Scientist: The target is mouse Ephrin-A5, its ephrin receptor-binding domain: ADRYAVYWNSSNPRFQRGDYHIDVCINDYLDVFCPHYEDSVPEDKTERYVLYMVNFDGYSACDHTSKGFKRWECNRPHSPNGPLKFSEKFQLFTPFSLGFEFRPGREYFYISSAIPDNGRRSCLKLKVFVRPTN

The starting antibody Fv, with heavy (HC) and light (LC) chains each numbered sequentially, is: VH: EVQLVQSGAEVKKPGESLKISCKGSGYSLTYEWIGWVRQMPGKGLEWMGLILMAIDKIEYSPSFQGQVTISADKSITTAYLQWSSLKASDTAMYYCARMPTPPFSDEFSWGQGTLVTVSS VL: DIVMTQTPLSSPVTLGQPASISCRSSQSLLYSDGNNLLSWLQQRPGQPPRLLIYEASNRASGVPDRFSGSGAGTDFTLKISRVEAEDVGVYYCMQTYKRSLTFGGGTKVEIK

Predicted complex (target, then binder):
């Protein structure tokens, strides 16, 4: 199983192009690394995000409010153990009814909203394509 | 619009076996959770169980465990509900349904139903 | 496992008037992201069920805006703002919190 690292911050040039995507296989992992700063950086100068899984319309419009599923909070910019890391396994099956199950040949979309919400809808977004198993 | 197509109505006697089917019209059910739902005459809906045929994973409602067999034929992407010995109390409408999974919570669709009548 | 209780069992309504259906679950249906995993189904006479509302308040594709869902936690409501003849049928709430789905007992809506 492969692991894909995504550094979720506005300075990442992959996000600046607006077409950030990864192609994964079933049982691969996505590792999201939250923004992280030296203790000397005031919290109000740090990037903090809530990450959502959304449908294509939510991805296009950067809008989590109607059909988004909250995934992770990047809310500890000074965590003593480095950036918060959240992982997604692209599994076909989970015994947990509330877990996410992924399907070959489908696209999945992640977006973020800022903490606090600044009303500008600044948007980092990621598309994940799960390869057909053929 | 996704449609699930079920096999036709059945008239049976107690003790006979029966296998009814569910297949996607123009699409594959390989990676779909397919559920079976019973509706007895004049009654509400009862969940019977689920199958994900891609990995042969079957989950039964406790009320139906051991009473029916849920299965699939992956080569023709068809789900089945089967009885080894029908009882008169099995008379009901049986639906298959495509179950939603996040983030596709609105992808919930139903077959047309299969009426099973068991009478002596 | 999760018991779903619907009221009323029958809702005769004058054409054009509102209808309101209640559903209560034996445990909270609130998912960790703030969504309530409660759906509403419509079953017209002689037809299979159809999805009306998912996640408590979102209308499915093709569902008229006279249908609205509300509620959270254990208490949910389906409202039809102005009942039309085509709205006759039985309405079910259904929890999708667990894969072992459970349904309310149904509410028959009919024109009086």
């Amino acid at each position: 199983a492969d692991r894909y690292a995504v550094y979720w911050n506005s300075s990442n040039p992959r996000f600046q192009r607006g077409d950030y995507h990864i192609d994964v296989c079933i049982n691969d992992y996505l590792d999201v690394f939250c923004p992280h700063y030296e203790d000397s950086v005031p919290e109000d100068k740090t990037e903090r995000y809530v990450l959502y899984m959304v449908n294509f319309d939510g991805y296009s419009a950067c809008d989590h409010t109607s059909k988004g599923f909250k995934r992770w909070e990047c809310n500890r910019p000074h965590s003593p153990n480095g950036p918060l890391k959240f992982s997604e396994k692209f599994q076909l099956f989970t015994p947990f009814s509330l877990g996410f199950e992924f399907r070959p040949g489908r696209e999945y979309f992640y977006i973020s909203s800022a903490i606090p919400d600044n009303g500008r809808r600044s948007c980092l977004k990621l598309k994940v394509f799960v390869r057909p198993t053929n | 619009e996704v449609q699930l197509v079920q096999s036709g109505a059945e008239v049976k006697k107690p003790g006979e076996s029966l296998k009814i089917s569910c297949k996607g019209s123009g699409y594959s059910l390989t990676y779909e959770w397919i559920g079976w739902v019973r509706q007895m005459p004049g009654k509400g809906l009862e969940w019977m169980g689920l199958i994900l045929m891609a990995i042969d994973k079957i989950e039964y409602s406790p009320s139906f465990q051991g009473q029916v067999t849920i299965s699939a034929d992956k080569s023709i992407t068809t789900a089945y509900l089967q009885w080894s010995s029908l009882k008169a109390s099995d008379t009901a409408m049986y639906y298959c349904a495509r179950m939603p999974t996040p983030p596709f919570s609105d992808e919930f669709s139903w077959g047309q139903g299969t009426l099973v009548t068991v009478s002596s | 496992d999760i018991v779903m209780t619907q009221t009323p069992l029958s809702s005769p309504v004058t054409l054009g008037q509102p209808a309101s259906i209640s559903c209560r679950s034996s445990q909270s249906l609130l998912y960790s992201d703030g969504n309530n995993l409660l759906s509403w189904l419509q079953q017209r006479p002689g037809q299979p069920p159809r999805l009306l509302i998912y996640e408590a308040s979102n209308r499915a594709s093709g569902v008229p805006d006279r249908f609205s869902g509300s509620g959270a936690g254990t208490d949910f409501t389906l409202k039809i703002s102005r009942v039309e003849a085509e709205d006759v049928g039985v309405y079910y709430c259904m929890q999708t919190y667990k894969r072992s789905l459970t349904f309310g007992g149904g509410t028959k809506v009919e024109i009086k």

Colleague: Every structure and outcome here reflects a computed view of the interface, not a laboratory measurement.

Scientist: In the first round, what does HC W33H/P103S do to affinity?

Colleague: It sharply reduces predicted affinity, so the starting design remains the incumbent. HC Trp33 in CDR-H1 rests against target Phe93 and hydrogen-bonds to Glu101, while HC Pro103 in CDR-H3 nestles against target Met53, Phe69 and Tyr108. The variant cannot be placed reliably. Both replacements are smaller and more polar, which may cost hydrophobic contact, but their effects cannot be separated.

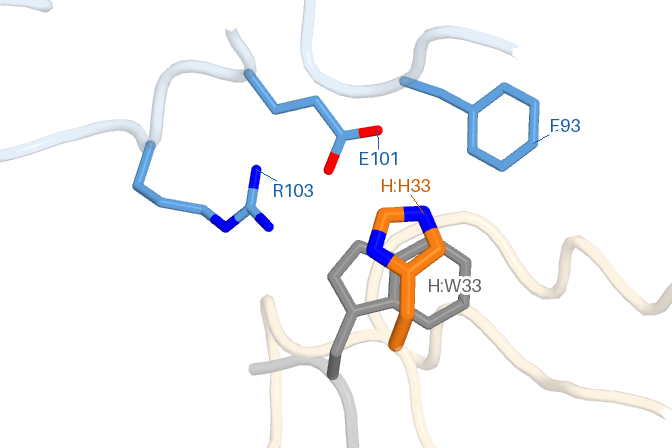
HC W33H is shown with the old side chain in gray, the new one in orange, and target Phe93, Glu101 and Arg103 in blue. Only one of the repeated predictions is pictured each time, with dashes for its possible hydrogen bonds; only those that persist from model to model count as bonds in the text.

Scientist: Say whether HC Y31I/HC P102F/LC N58Q raises binding.

Colleague: It doesn't; predicted binding falls steeply. HC Tyr31 in CDR-H1 lies against target Leu92 and Pro104, hydrogen-bonds to Thr133 and makes a backbone hydrogen bond with Arg103. HC Pro102 meets target Phe69 and Phe100, whereas LC Asn58 only grazes target Ser66. No dependable pose emerges afterward. Losing tyrosine's ring and hydroxyl could matter, as could fitting a bulky phenylalanine into CDR-H3.

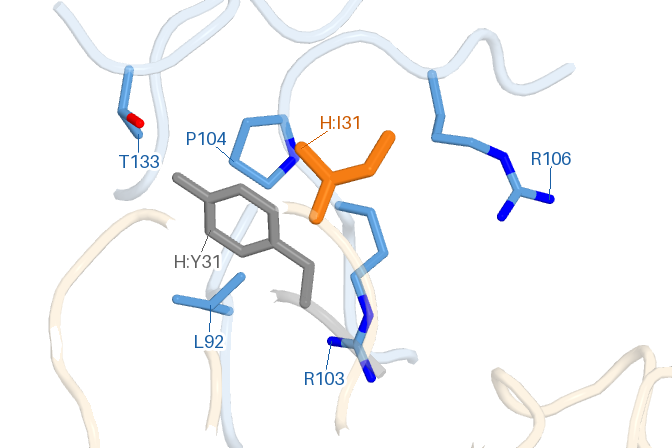
HC Y31I appears beside target Leu92, Arg103, Pro104, Arg106 and Thr133.

Scientist: Tell me whether LC Y97L gains or loses affinity.

Colleague: Neither; modelled affinity is about unchanged, and the incumbent stays. LC Tyr97 in CDR-L3 leans on target Leu98, while the leucine merely brushes target Ser97. Elsewhere, HC Tyr27 gains packing and a hydrogen bond with target Asn134, and HC Thr101 meets target Glu101. These may offset the loss, or the original contact may contribute little.

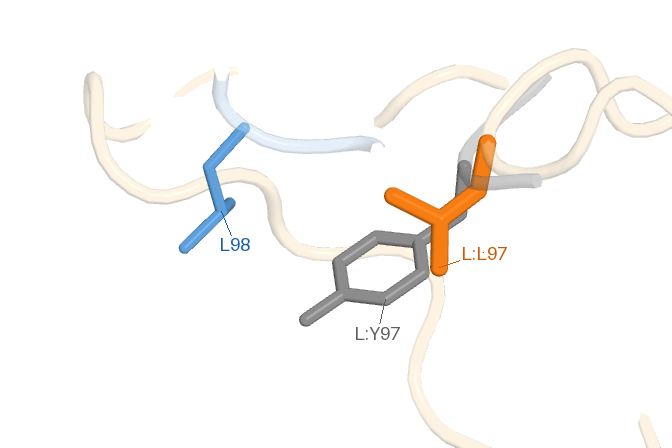
LC Y97L is shown with target Leu98.

Scientist: Does binding get worse or better with HC W33Y/LC Y97F?

Colleague: Better, according to the prediction, and this pair enters the incumbent. HC Tyr33 keeps the hydrogen bond to target Glu101 and packs against that residue instead of Phe93. LC Phe97 only skims target Ser97 and Leu98. Tyrosine may present its ring and donor group to the glutamate more comfortably than tryptophan, although neither replacement is tested alone.

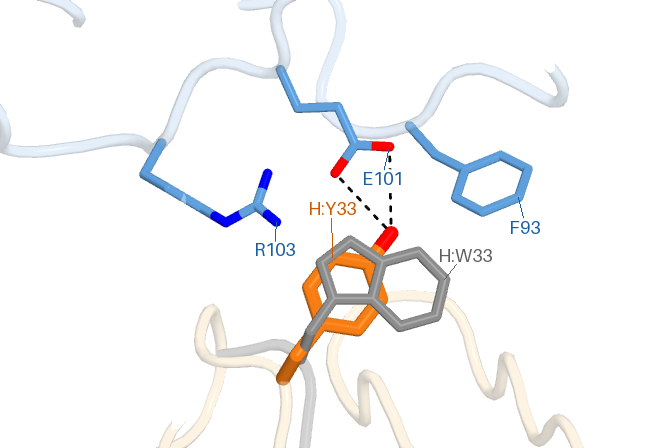
HC W33Y appears with target Phe93, Glu101 and Arg103.

Scientist: After HC Y33Q, does binding go down?

Colleague: Yes, predicted binding goes far down, so HC Tyr33 stays. Its packing and hydrogen bond with target Glu101 give way to an uncertain pose. Glutamine can also donate a hydrogen bond, which suggests that a donor alone is insufficient. The large, rigid ring shared by tyrosine and tryptophan probably matters too.

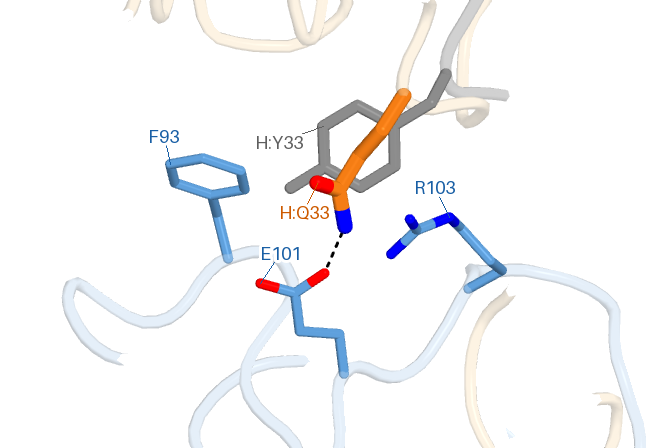
HC Y33Q is drawn near target Phe93, Glu101 and Arg103.

Scientist: What is the net effect of giving the incumbent LC R99H?

Colleague: A large net loss in computed binding. LC Arg99 in CDR-L3 lies against target Phe93, hydrogen-bonds to the Thr94 backbone and forms a salt bridge with Glu101. With histidine, the complex has no trustworthy arrangement. Being shorter and mostly neutral, histidine probably cannot span those partners or complement the glutamate's charge.

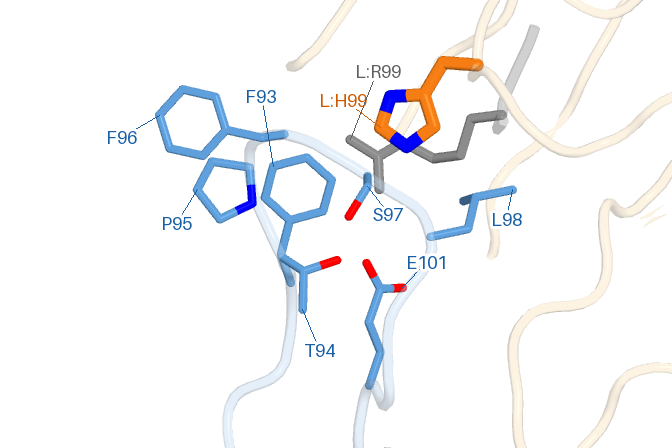
LC R99H is shown beside the target's Phe93 to Leu98 stretch and Glu101.

Scientist: What does HC Y31A/Y33R/E59Y do to affinity?

Colleague: It greatly reduces expected affinity, and the pose becomes unreliable. Alanine removes the HC Tyr31 side chain that reaches target Leu92, Pro104 and Thr133. Arginine could in principle pair with target Glu101, but it displaces the HC Tyr33 ring. HC Glu59 in CDR-H2 hardly reaches target Phe93 to begin with. Losing both tyrosines is a plausible cause, though no replacement is isolated.

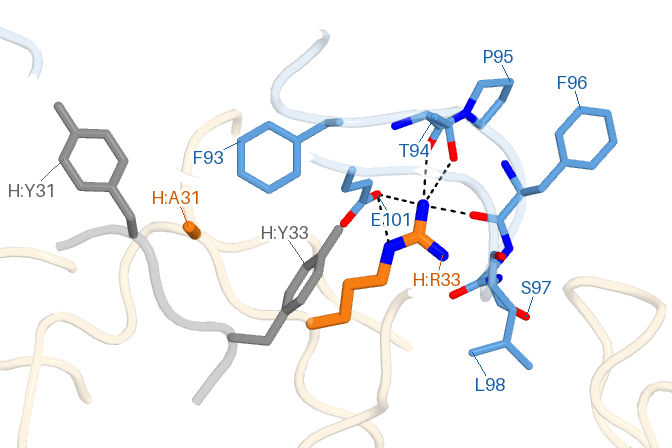
HC Y31A/Y33R appears with target Phe93 through Leu98 and Glu101.

Scientist: Say whether LC K98Q raises binding.

Colleague: It does, slightly, in the prediction, and it joins the incumbent. LC Lys98 in CDR-L3 just grazes target Ser97, and glutamine makes no lasting target contact. The replacement removes a positive charge at the interface's edge, but the contacts don't explain the gain.

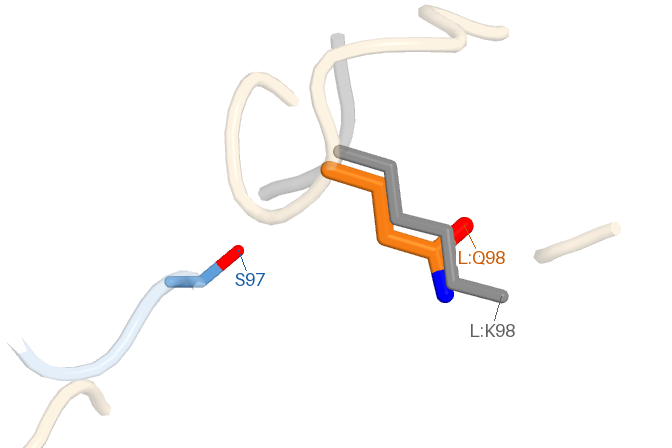
LC K98Q is shown with target Ser97.

Scientist: Tell me whether HC T101D/HC F104D/LC N35K gains or loses affinity.

Colleague: It loses a great deal of predicted affinity and is dropped. In the incumbent, HC Thr101 skims target Glu101 and Arg103, HC Phe104 rests on target Arg106 and Tyr108, and LC Asn35 meets target Phe69. The variant has no convincing placement. Each replacement introduces a charge that may be costly to bury, and one also removes an aromatic contact from CDR-H3.

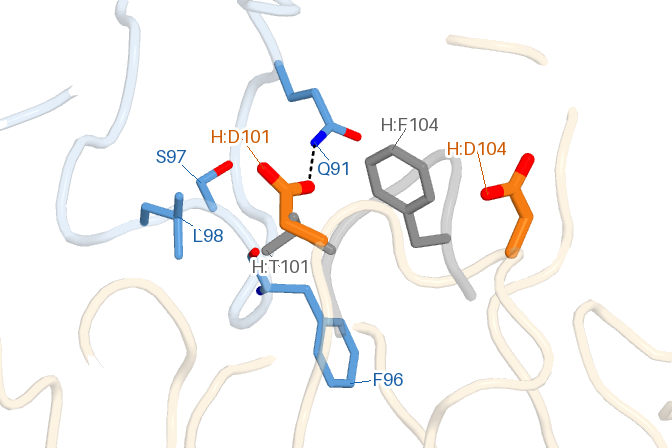
HC T101D/F104D is shown with the old binder laid onto the new pose, near target Gln91, Phe96, Ser97 and Leu98.

Scientist: Is binding worse or better with LC R99K?

Colleague: Far worse, by the prediction, with no reliable pose, so LC Arg99 stays. Lysine preserves the positive charge, so charge alone appears inadequate. Arginine's flat guanidinium group, with its several donors, probably lets it engage target Glu101 and the Thr94 backbone together while lying against Phe93. That would explain why histidine also fares badly.

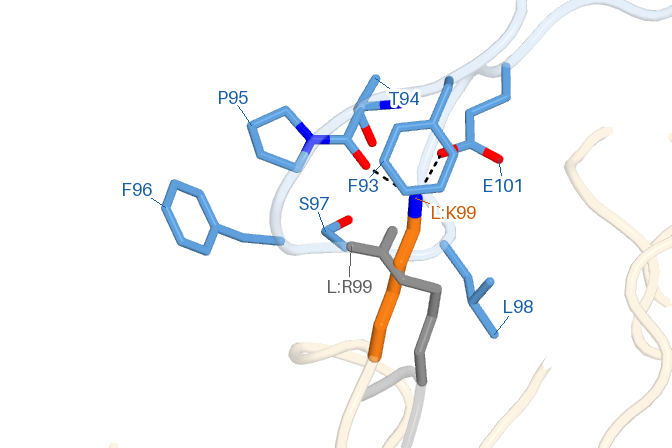
LC R99K appears alongside target Phe93 through Leu98 and Glu101.

Scientist: After LC D33N, does binding go down?

Colleague: No, modelled binding stays about level, and the incumbent is kept. LC Asp33 in CDR-L1 touches target Phe69 and shares a backbone-to-backbone hydrogen bond with Lys70. The neutral asparagine instead sits against target Gly68 and Phe69. LC Tyr31 gains contact with target Phe69, but HC Pro102 loses target Phe100, and HC Pro103 loses target Met53 and Phe69. These changes may roughly cancel.

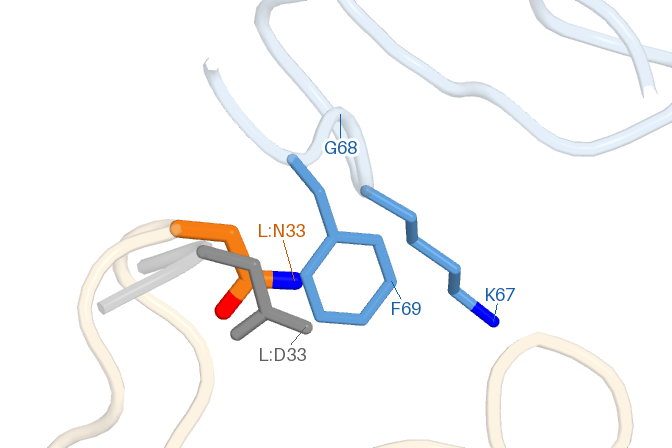
LC D33N is shown with the old binder laid onto the new pose, beside target Lys67, Gly68 and Phe69.

Scientist: What is the net effect of HC P103K?

Colleague: A net loss in predicted binding, so it is not kept. The proline contacts target Met53, Phe69 and Tyr108; lysine trades Phe69 for Phe100, and the pose shifts. HC Tyr27 and Leu52 gain contacts, but HC Tyr31 loses its hydrogen bond to target Thr133, and HC Pro102 leaves target Phe69 and Phe100. A charged tip probably suits this hydrophobic patch poorly.

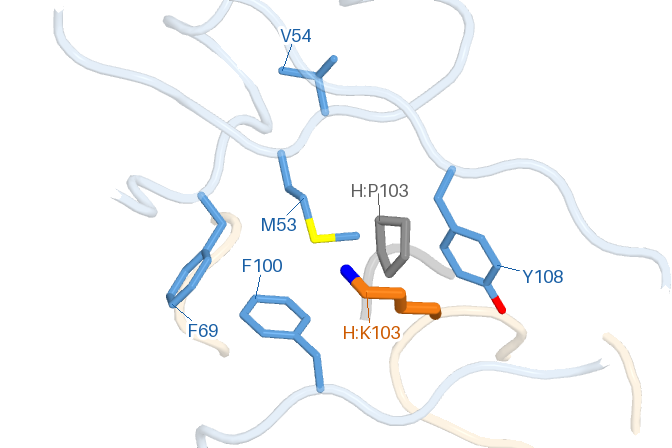
HC P103K is drawn with target Met53, Val54, Phe69, Phe100 and Tyr108.

Scientist: What does HC R98D/HC F104H/LC R99H do to affinity?

Colleague: It reduces computed affinity severely and leaves the pose undetermined. HC Arg98 sits near the like-charged target Arg106, so aspartate might relieve repulsion. However, the histidines replace HC Phe104, which covers target Arg106 and Tyr108, and LC Arg99, which engages target Phe93, Thr94 and Glu101. LC R99H is very damaging alone, so this round says little about the other replacements.

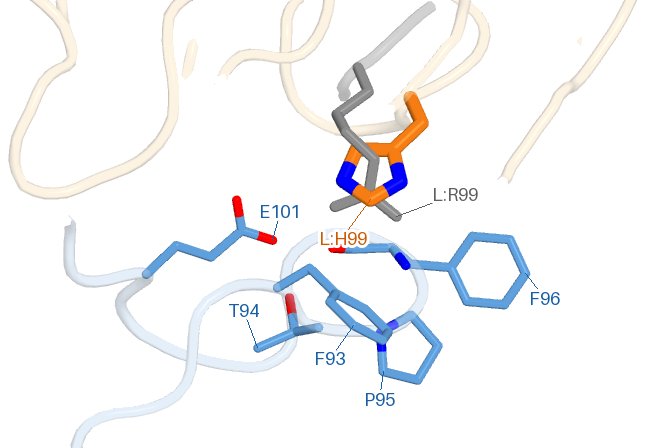
LC R99H appears with target Phe93 through Phe96 and Glu101.

Scientist: Say whether HC P102L/HC P103F/LC D33N raises binding.

Colleague: It does in the prediction, and this variant becomes the incumbent. HC Leu102 retains proline's contacts with target Phe69 and Phe100. HC Phe103 keeps target Met53, Phe69 and Tyr108 and adds Phe100. LC Asn33 stays on target Phe69, touches Lys67 and hydrogen-bonds to its backbone instead of Lys70's.

Nearby, LC Tyr31 gains target Phe69, LC Asn35 moves from target Phe69 to Lys67, LC Glu55 loses target Phe69, and LC Tyr54 loses its hydrogen bond to target Lys67. Since LC D33N alone is about neutral, larger hydrophobic side chains in CDR-H3 plausibly fill the patch better, though neither can be credited individually.

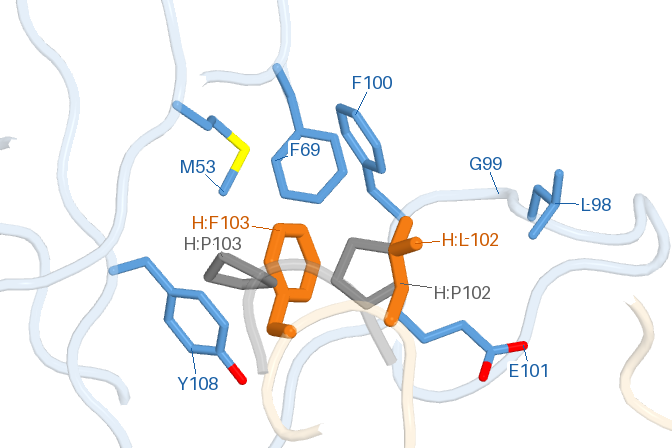
HC P102L/P103F is shown with target residues including Met53, Phe69, Leu98, Phe100 and Tyr108.

Scientist: Tell me whether HC S105P gains or loses affinity.

Colleague: It gains predicted affinity and is carried forward. Neither serine nor proline at this CDR-H3 position touches the target consistently, so contacts offer no explanation. Proline restricts the backbone and might steady neighboring HC Phe103 and Phe104, but that is an inference.

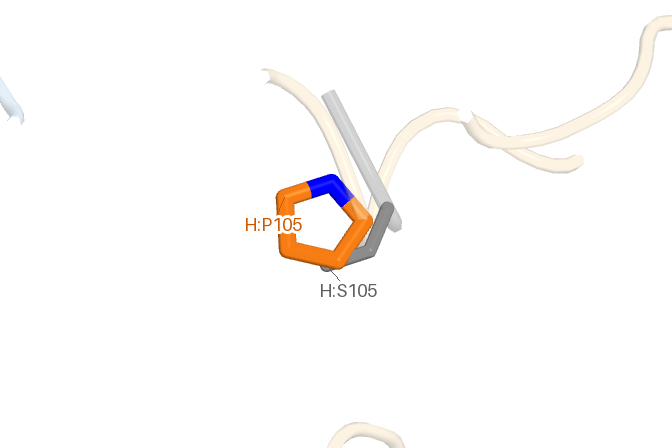
HC S105P is shown with no target residue close enough to be drawn.

Scientist: Which design is best overall?

Colleague: The present incumbent, carrying HC W33Y/P102L/P103F/S105P and LC D33N/Y97F/K98Q. It is predicted to bind far better than the start, with a confidently modelled interface. Its sequence is: VH: EVQLVQSGAEVKKPGESLKISCKGSGYSLTYEYIGWVRQMPGKGLEWMGLILMAIDKIEYSPSFQGQVTISADKSITTAYLQWSSLKASDTAMYYCARMPTLFFPDEFSWGQGTLVTVSS VL: DIVMTQTPLSSPVTLGQPASISCRSSQSLLYSNGNNLLSWLQQRPGQPPRLLIYEASNRASGVPDRFSGSGAGTDFTLKISRVEAEDVGVYYCMQTFQRSLTFGGGTKVEIK

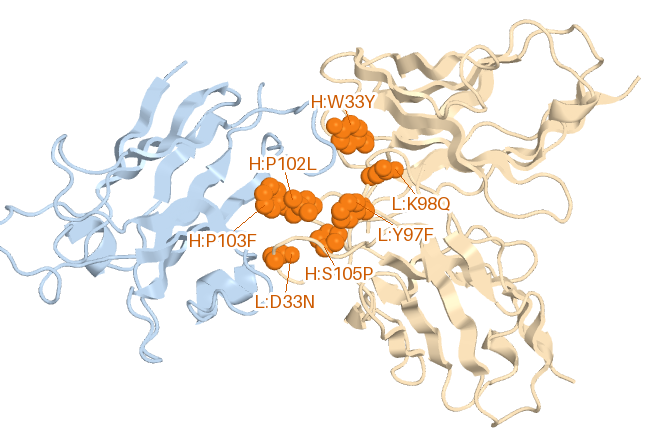
The whole final complex shows the target in pale blue and the binder in pale orange, with side chains that differ from the start as orange spheres.

Scientist: What does this target want from a binder?

Colleague: The predictions favor hydrophobic and aromatic side chains at HC 102 to 104, here leucine and two phenylalanines, over target Met53, Phe69, Leu98, Phe100 and Tyr108, followed by proline at HC 105. Around target Glu101, they favor a large ring with a hydrogen-bond donor at HC 33 and arginine at LC 99, which also bonds to the target loop's backbone.

In support, HC Tyr31 covers target Leu92, Pro104 and Thr133, and LC Tyr31, Leu37 and Phe97 surround target Leu98. HC Glu32 and Glu107 form salt bridges with target Arg106, though neither is varied. LC 33, 97 and 98 appear to tolerate change.

The predictions argue against glutamine at HC 33, lysine or histidine at LC 99, and lysine in the hydrophobic patch at HC 103. Removing the rings of HC Tyr31 or Phe104 also looks risky, although that evidence comes only from combined replacements.